The target was a colicin D immunity protein domain-containing protein, possibly just one domain of it. Its binding site was a mostly helical surface, rich in aspartate and glutamate, with hydrophobic side chains among the charges.

Target sequence: MFEKIMNYIKEFLEDTPKDIYEFSIILEDALVDDYDEMHNEQPKATEILADETPDICASAEPGMKPDEIEDFKRKLKIEYDKAMKAVV

Starting minibinder, 94 residues: QRNLRATSLERDGDRFTVRLVDPATGDSITIRFDGSEVVGVESRGLSADEAADIAAEASRFLAFSLRRRPFDEDGRRNLRKHFSFRANLALAKQ

Modelled complex:
């Protein structure tokens, strides 16, 4: 589960769709629904990811401008990289 | 280790009430909002600092995330999961 969620984030960062709002909802919901399984697999990495990533997702709105999308991606990349460094 | 679960989420216009209970201990918190502003907190078995941290996390969720989900039966179930998650996250940071 942890790898699946991290790959979902990685794919978004590598090939960002025009509409990031749906992605933000799906990721926020997935972090809530799958937290226990992710935490069982990767305790520290999951705790790091869950700290700021839900709020990043919640900041997305329909029709965001290109600079707002790039800021979203920058924040998400920071959390992705932090979580990956804590993988065991 | 507490495991708070949102047992109810009620809306009256811009007012929201969420109640969370640990089913193993009976520890509980009820948070009342006007919009995203906390206007009441009642708790049992939680310290004042714990209750305040849970209320702050719930307020952040309301401010940014509530509007992104429908308030039908499935949406309310999804929203309760988010409140449970936010509450337990706040307690884990204590």
């Amino acid at each position: 589960m942890f790898e699946k969620i991290m790959n979902y984030i990685k794919e978004f960062l590598e090939d960002t769709p025009k509409d990031i709002y749906e992605f933000s909802i799906i990721l926020e919901d997935a972090l809530v629904d799958d937290y226990d399984e992710m935490h069982n697999e990767q305790p520290k990495a999951t705790e790091i990811l869950a700290d700021e990533t839900p709020d990043i997702c919640a900041s997305a709105e329909p029709g965001m401008k290109p600079d707002e999308i790039e800021d979203f991606k920058r924040k998400l990349k920071i959390e992705y990289d932090k979580a990956m460094k804590a993988v065991v | 280790q507490r495991n708070l679960r949102a047992t109810s989420l009620e809306r009256d216009g811009d007012r929201f009430t969420v109640r969370l209970v640990d089913p193993a201990t009976g520890d509980s918190i009820t948070i009342r909002f006007d919009g995203s502003e906390v206007v009441g907190v009642e708790s049992r078995g939680l310290s004042a600092d714990e209750a305040a941290d849970i209320a702050a996390e719930a307020s952040r969720f309301l401010a940014f995330s509530l509007r992104r989900r429908p308030f039908d039966e499935d949406g309310r179930r999804n929203l309760r999961k988010h409140f449970s998650f936010r509450a337990n996250l706040a307690l884990a940071k204590q």

All structures and binding changes here came from computed predictions of each variant's interface, and none was measured. Every replacement was made in the binder, on the current lead, meaning the best design up to that point.

## Design 1: Arg69Val/His82Arg/Lys93Leu

Loop residue Arg69 formed salt bridges with target Glu28 and Asp29. In helix 2, His82 lay against target Glu28 and Val32 and hydrogen-bonded to Asp29, while Lys93 paired with target Asp51. Placed in the starting design, these replacements shifted predicted binding very unfavorably. No reliable pose emerged. Lost charge pairing may have contributed, but the individual effects could not be separated.

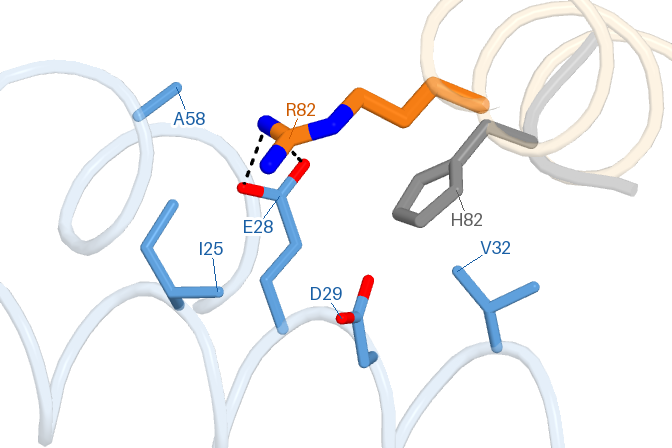
His82Arg, with the old side chain gray, the new one orange, and target Ile25, Glu28, Asp29, Val32 and Ala58 blue. Each close-up shows one of several predicted models, with close polar atoms joined by dashes; only those that persist from model to model count as bonds in the text.

## Design 2: Arg68Lys

Arg68, in helix 1, rested on target Tyr21, Ser24, Ile25 and Ala58, paired with Glu28, and hydrogen-bonded to Ser24 and the Cys57 backbone. The modelled interaction gained greatly in strength with lysine, making this the current lead.

Lys68 still touched target Tyr21 and Ile25 and now hydrogen-bonded to the Ala58 and Ala60 backbone, while binder His82 added packing against target Asp29. Lysine's compact ammonium group may have suited those backbone carbonyls in this version of the binder.

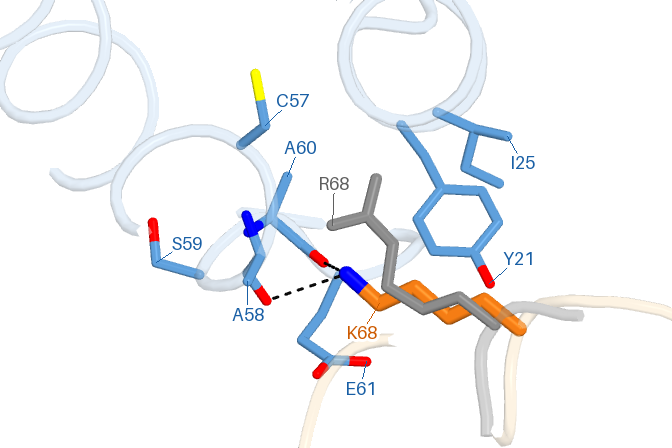
Arg68Lys among target Tyr21, Ile25, Ala58 and Ala60.

## Design 3: Arg86Tyr

From helix 2, Arg86 made salt bridges to target Glu28 and Asp55. The predicted consequence of tyrosine here was a large loss in complex formation. Tyr86 hydrogen-bonded to target Glu28 and leaned on Pro54, and binder His82 lost its packing against Glu28. A neutral ring probably could not substitute for a positive charge between carboxylates.

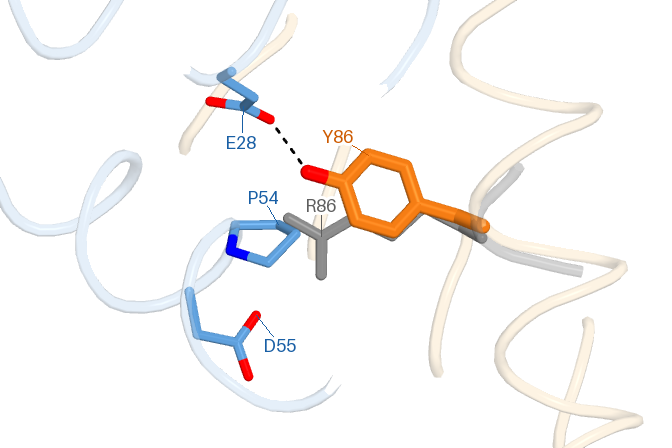
Arg86Tyr beside target Glu28, Pro54 and Asp55.

## Design 4: Arg86Leu/Leu89Asn

Arg86 linked target Glu28 and Asp55, while Leu89, a turn along helix 2, only grazed target Ala50 and Asp51. For predicted binding, the pair of replacements was very harmful. The binder could not be placed with confidence. Losing the arginine's charge would fit the previous result, although Asn89 may also have mattered.

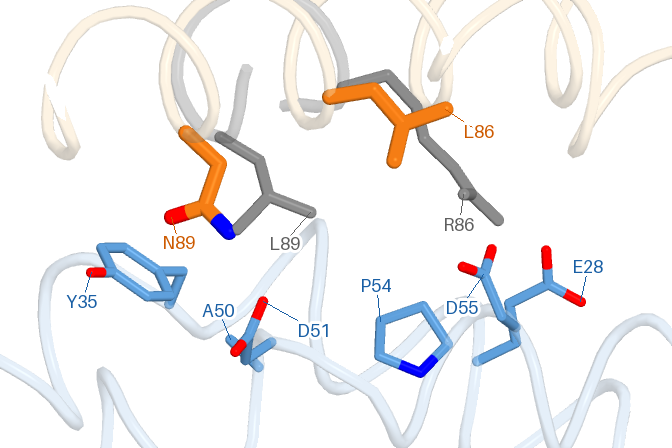
Arg86Leu/Leu89Asn with target Glu28, Ala50, Asp51 and Asp55.

## Design 5: Lys68Arg/His82Gln

Lys68 touched target Tyr21, Ile25 and the Ala58 and Ala60 backbone, and His82 sat against target Glu28, Asp29 and Val32. In the current lead, these replacements moved computed binding sharply downward, leaving no dependable pose. Restoring arginine undid the earlier gain, so the drop could not be assigned simply to glutamine.

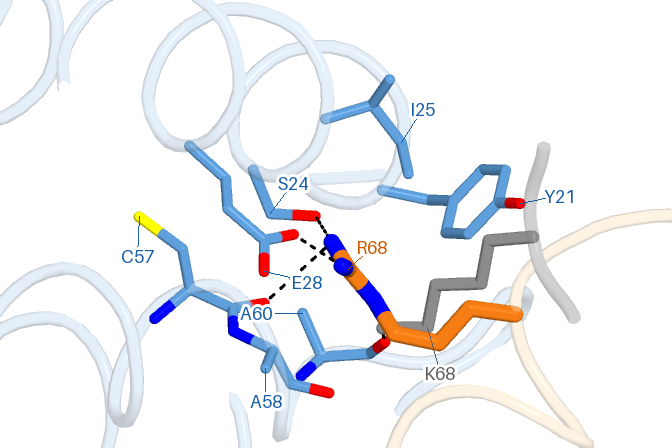
Lys68Arg near target Tyr21, Ser24, Glu28 and Ala58.

## Design 6: Lys81Ile/Lys93Arg

These helix 2 lysines formed salt bridges, Lys81 with target Asp33 and Lys93 with target Asp51. The variant's predicted interaction lost much of the lead's strength, and its geometry was uncertain. Isoleucine removed a charge whereas arginine kept one, making position 81 the likelier cause, though it was not tested alone.

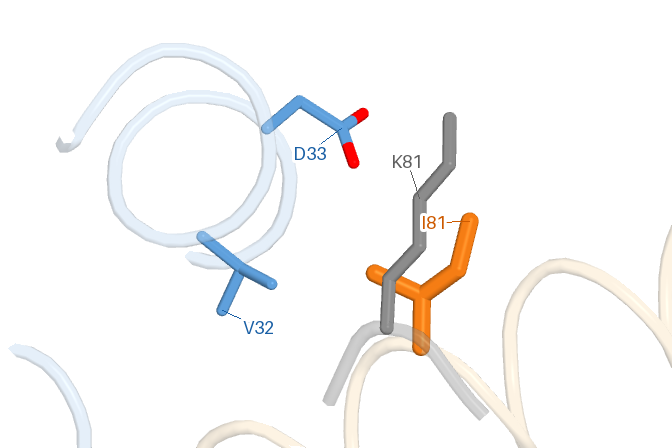
Lys81Ile next to target Val32 and Asp33.

## Design 7: His82Arg

His82 nestled against target Glu28, Asp29 and Val32, with a hydrogen bond to Asp29. The expected effect of arginine on complex formation was a large loss, and no trustworthy pose remained. Extra positive charge was evidently not enough, even beside acidic residues. The compact imidazole probably fitted where a long side chain could not.

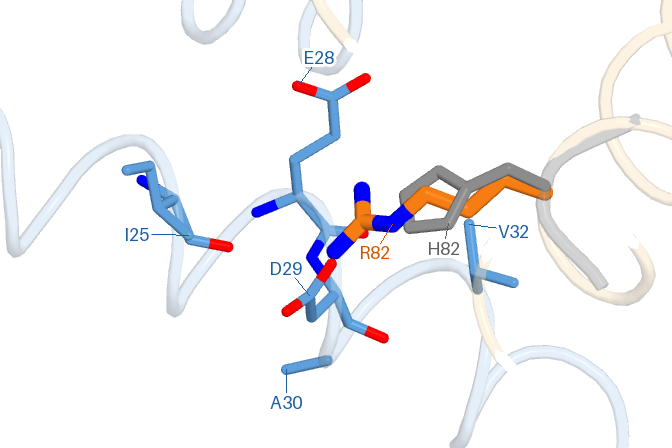
His82Arg laid onto the earlier design's pose, with target Glu28, Asp29 and Val32.

## Design 8: Phe64Trp/Lys68Arg/Arg80Met

In helix 1, Phe64 just brushed target Ala58, and Lys68 contacted target Tyr21, Ile25, Ala58 and Ala60. Arg80, in helix 2, had no consistent target contact. For modelled binding, the combination was beneficial, and it became the current lead.

Trp64 lay against target Asp55 and Ala58, while Met80 stayed uninvolved. Arg68 packed against target Tyr21 and Ala58, made a backbone hydrogen bond with Tyr21, paired with Glu28, and hydrogen-bonded to Ser24 and the backbone of Cys57, Ala58 and Ala60. Elsewhere, binder Arg69 reached target Ile25, and binder Asn78 hydrogen-bonded to target Asp29. Binder Ser65 lost its hydrogen bond to target Glu28, and His82 its packing against target Asp29.

The larger indole may have added surface contact and helped seat the arginine, which had fared worse than lysine alongside Phe64. No variant isolated that effect.

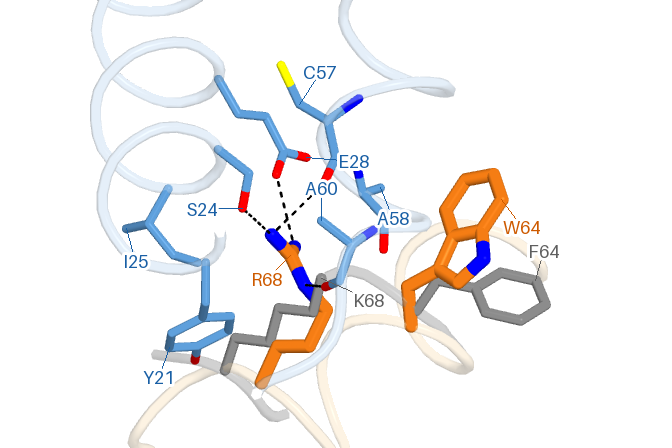
Lys68Arg and Phe64Trp with target Tyr21, Ser24, Glu28, Cys57, Ala58 and Ala60.

## Design 9: Arg68Thr/Lys81His/His82Ala

Arg68 held its network around target Glu28 and Ala58, Lys81 paired with target Asp33, and His82 contacted target Glu28, Asp29 and Val32. Introduced into the current lead, the replacements shifted expected binding strongly for the worse. The pose was unresolved, plausibly because shorter, largely neutral side chains could not maintain those polar contacts.

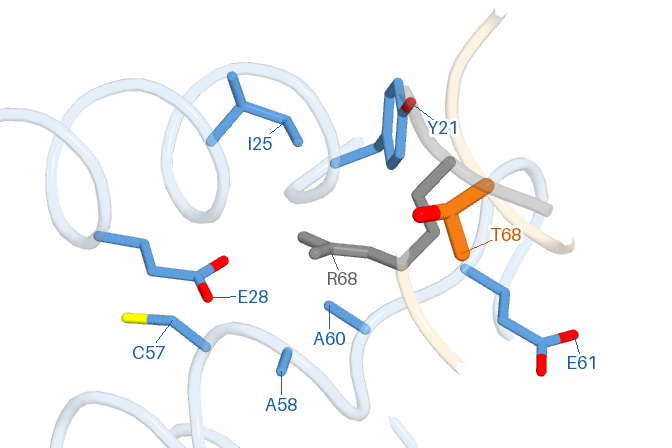
Arg68Thr laid onto the earlier design's pose, near target Tyr21, Glu28, Cys57 and Ala58.

## Design 10: Phe85Arg

Phe85, in helix 2, covered target Val32, Tyr35 and Pro54. With arginine, the computed interaction was far weaker than the lead's. The binder adopted a different pose, in which Arg85 paired with target Glu28, touched Ala58, and hydrogen-bonded to the Ser24 side chain and the Ser24, Cys57 and Ala60 backbone. That was much the same site binder Arg68 had occupied, suggesting that the hydrophobic patch suited a charge poorly.

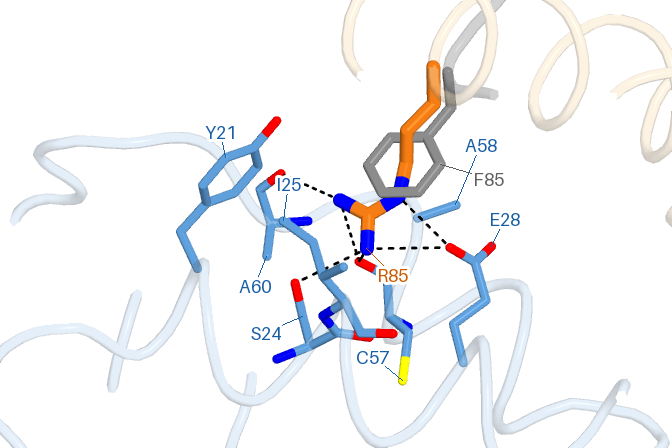
Phe85Arg with the old binder laid onto the new pose, among target Ser24, Glu28, Cys57, Ala58 and Ala60.

## Design 11: Arg68Val/Arg69Trp/Phe85Met

Arg68 occupied the site around target Ser24 and Ala58, Arg69 contacted target Ile25, Glu28 and Asp29, and Phe85 covered the patch around target Val32. The predicted result for complex formation was a heavy loss.

In an altered pose, Val68 met target Tyr35, Trp69 skimmed target Ala50, Asp51 and Asp55, and Met85 rested on target Ile25 and Ala58. Removing the charges and the phenyl ring together probably erased what had oriented the binder.

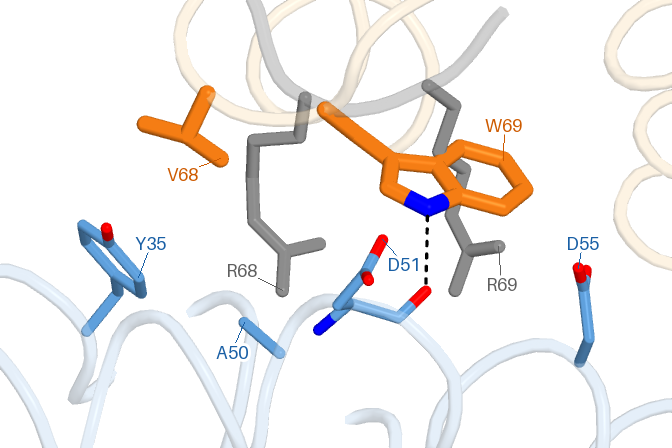
Arg68Val and Arg69Trp with the old binder laid onto the new pose, beside target Tyr35, Ala50, Asp51 and Asp55.

## Design 12: Phe85Gly/Arg86Lys

Phe85 lay on target Val32, Tyr35 and Pro54, and its neighbor Arg86 bridged target Glu28 and Asp55. These replacements were severely detrimental to predicted binding, and no convincing complex was obtained. Glycine removed the ring and may have loosened the helix, while lysine may have spanned the carboxylates less well.

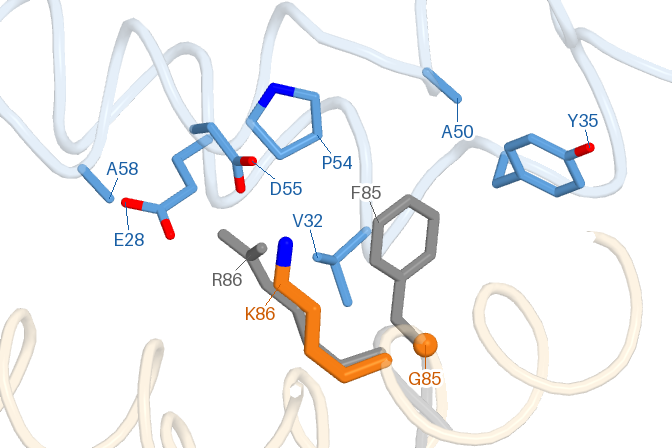
Phe85Gly/Arg86Lys laid onto the earlier design's pose, with target Glu28, Val32, Tyr35, Pro54 and Asp55.

## Design 13: Arg11Gln/Val18Leu

Neither Arg11 in strand 1 nor Val18 in strand 2 made lasting contact with the target. Added to the current lead, the replacements shifted modelled binding favorably, and both were carried forward. The new residues also lacked stable target contacts, and binder Phe85 lost its packing against target Pro54. The contacts did not explain the gain.

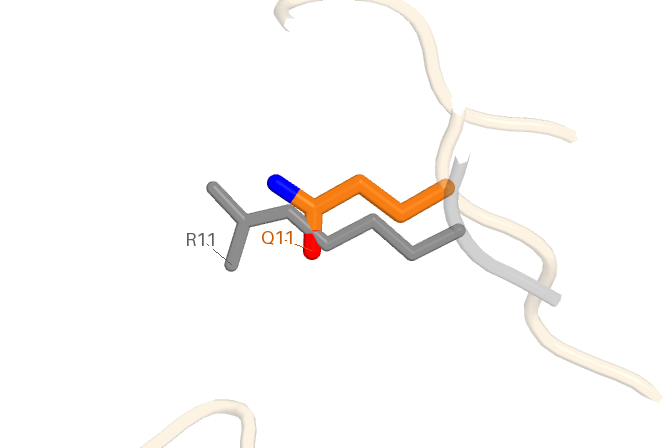
Arg11Gln, with no target residue close enough to be drawn.

## Design 14: Glu57Ser/Lys81Arg/Arg86His

Glu57, in helix 1, sat near the like charge of target Asp55. Lys81 paired with target Asp33, and Arg86 with target Glu28 and Asp55. The variant's interaction fell far below the lead's in predicted strength.

Ser57 made no persistent contact, Arg81 kept the bridge to target Asp33, and His86 only lightly touched target Pro54 and Asp55. Binder Phe85 regained target Pro54. Losing the Arg86 salt bridges probably outweighed any relief of repulsion.

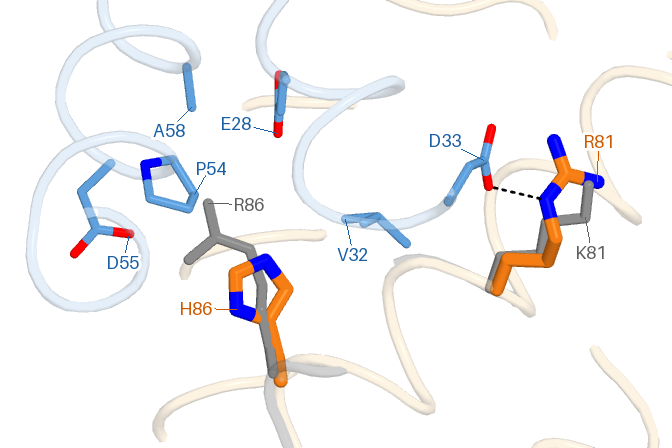
Arg86His and Lys81Arg with target Glu28, Asp33, Pro54 and Asp55.

## Design 15: Trp64Lys/Arg68Met/His82Lys

Trp64 rested on target Asp55 and Ala58, Arg68 bonded to target Ser24, Glu28 and nearby backbone, and His82 met target Glu28, Asp29 and Val32. The computed consequence for the complex was a major loss, with no well-defined pose. Methionine could not reproduce arginine's side-chain hydrogen bonds, and neither lysine offered a ring for packing, so any of the three may have contributed.

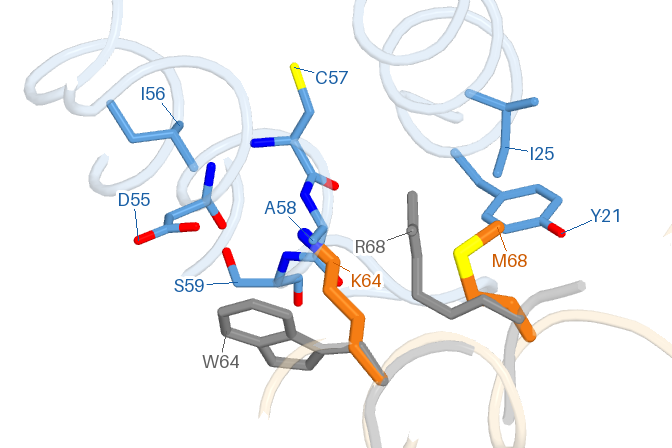
Arg68Met and Trp64Lys laid onto the earlier design's pose, near target Tyr21, Asp55, Cys57 and Ala58.

## Design 16: Arg69Ser/Phe85Val

Arg69 touched target Ile25 and paired with Glu28 and Asp29, while Phe85 pressed against target Val32 and Tyr35. For expected binding, these replacements were highly damaging. The binder's placement was uncertain. Serine lacked the charge and valine the reach of the residues they replaced, and either could have been responsible.

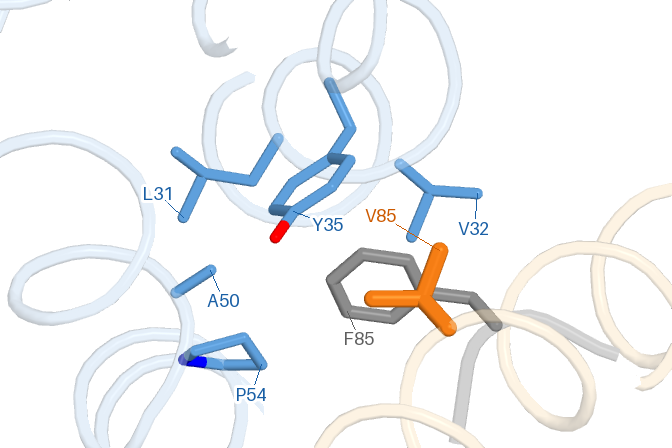
Phe85Val beside target Leu31, Val32, Tyr35, Ala50 and Pro54.

## The best design and what the predictions favored

Design 13 was the best overall, with far better predicted binding than the start. It carried Arg11Gln/Val18Leu/Phe64Trp/Arg80Met, position 68 having returned to arginine.

Final sequence: QRNLRATSLEQDGDRFTLRLVDPATGDSITIRFDGSEVVGVESRGLSADEAADIAAEASRFLAWSLRRRPFDEDGRRNLMKHFSFRANLALAKQ

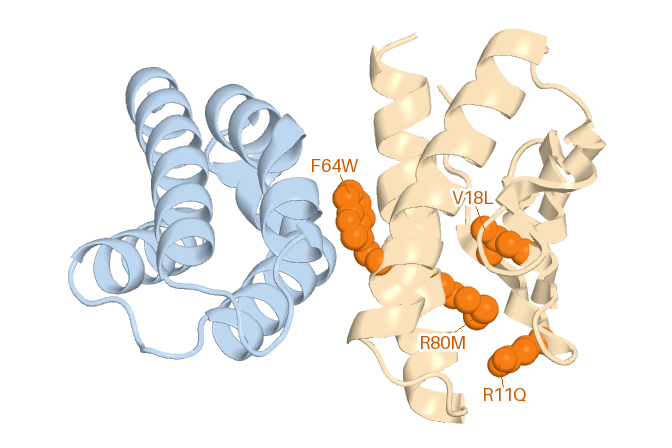
The whole final complex, with the target pale blue, the binder pale orange, and side chains that differ from the start as orange spheres.

The predictions favored well-placed positive charges around a few rings. The clearest evidence came from single replacements, which supported binder Arg86 between target Glu28 and Asp55, compact His82 against target Asp29 and Val32, and hydrophobic Phe85 on target Val32 and Tyr35. Position 68 suited a long, positive hydrogen-bond donor reaching the target backbone around Ala58: lysine alongside Phe64, or arginine in the best design, alongside Trp64.

Further salt bridges joined binder Arg69 to target Glu28 and Asp29, Lys81 to Asp33, and Lys93 to Asp51, though these positions were changed only in combinations. Binder Arg60 and Arg67 paired with target Asp55 and Glu61 respectively and were never varied.

The predictions disfavored neutral residues at 86, arginine at 82 or 85, and combinations that shrank Phe85 or removed the charge from 68, 69 or 81. On this acidic surface, positive charge appeared useful only where the side chain's shape also fitted.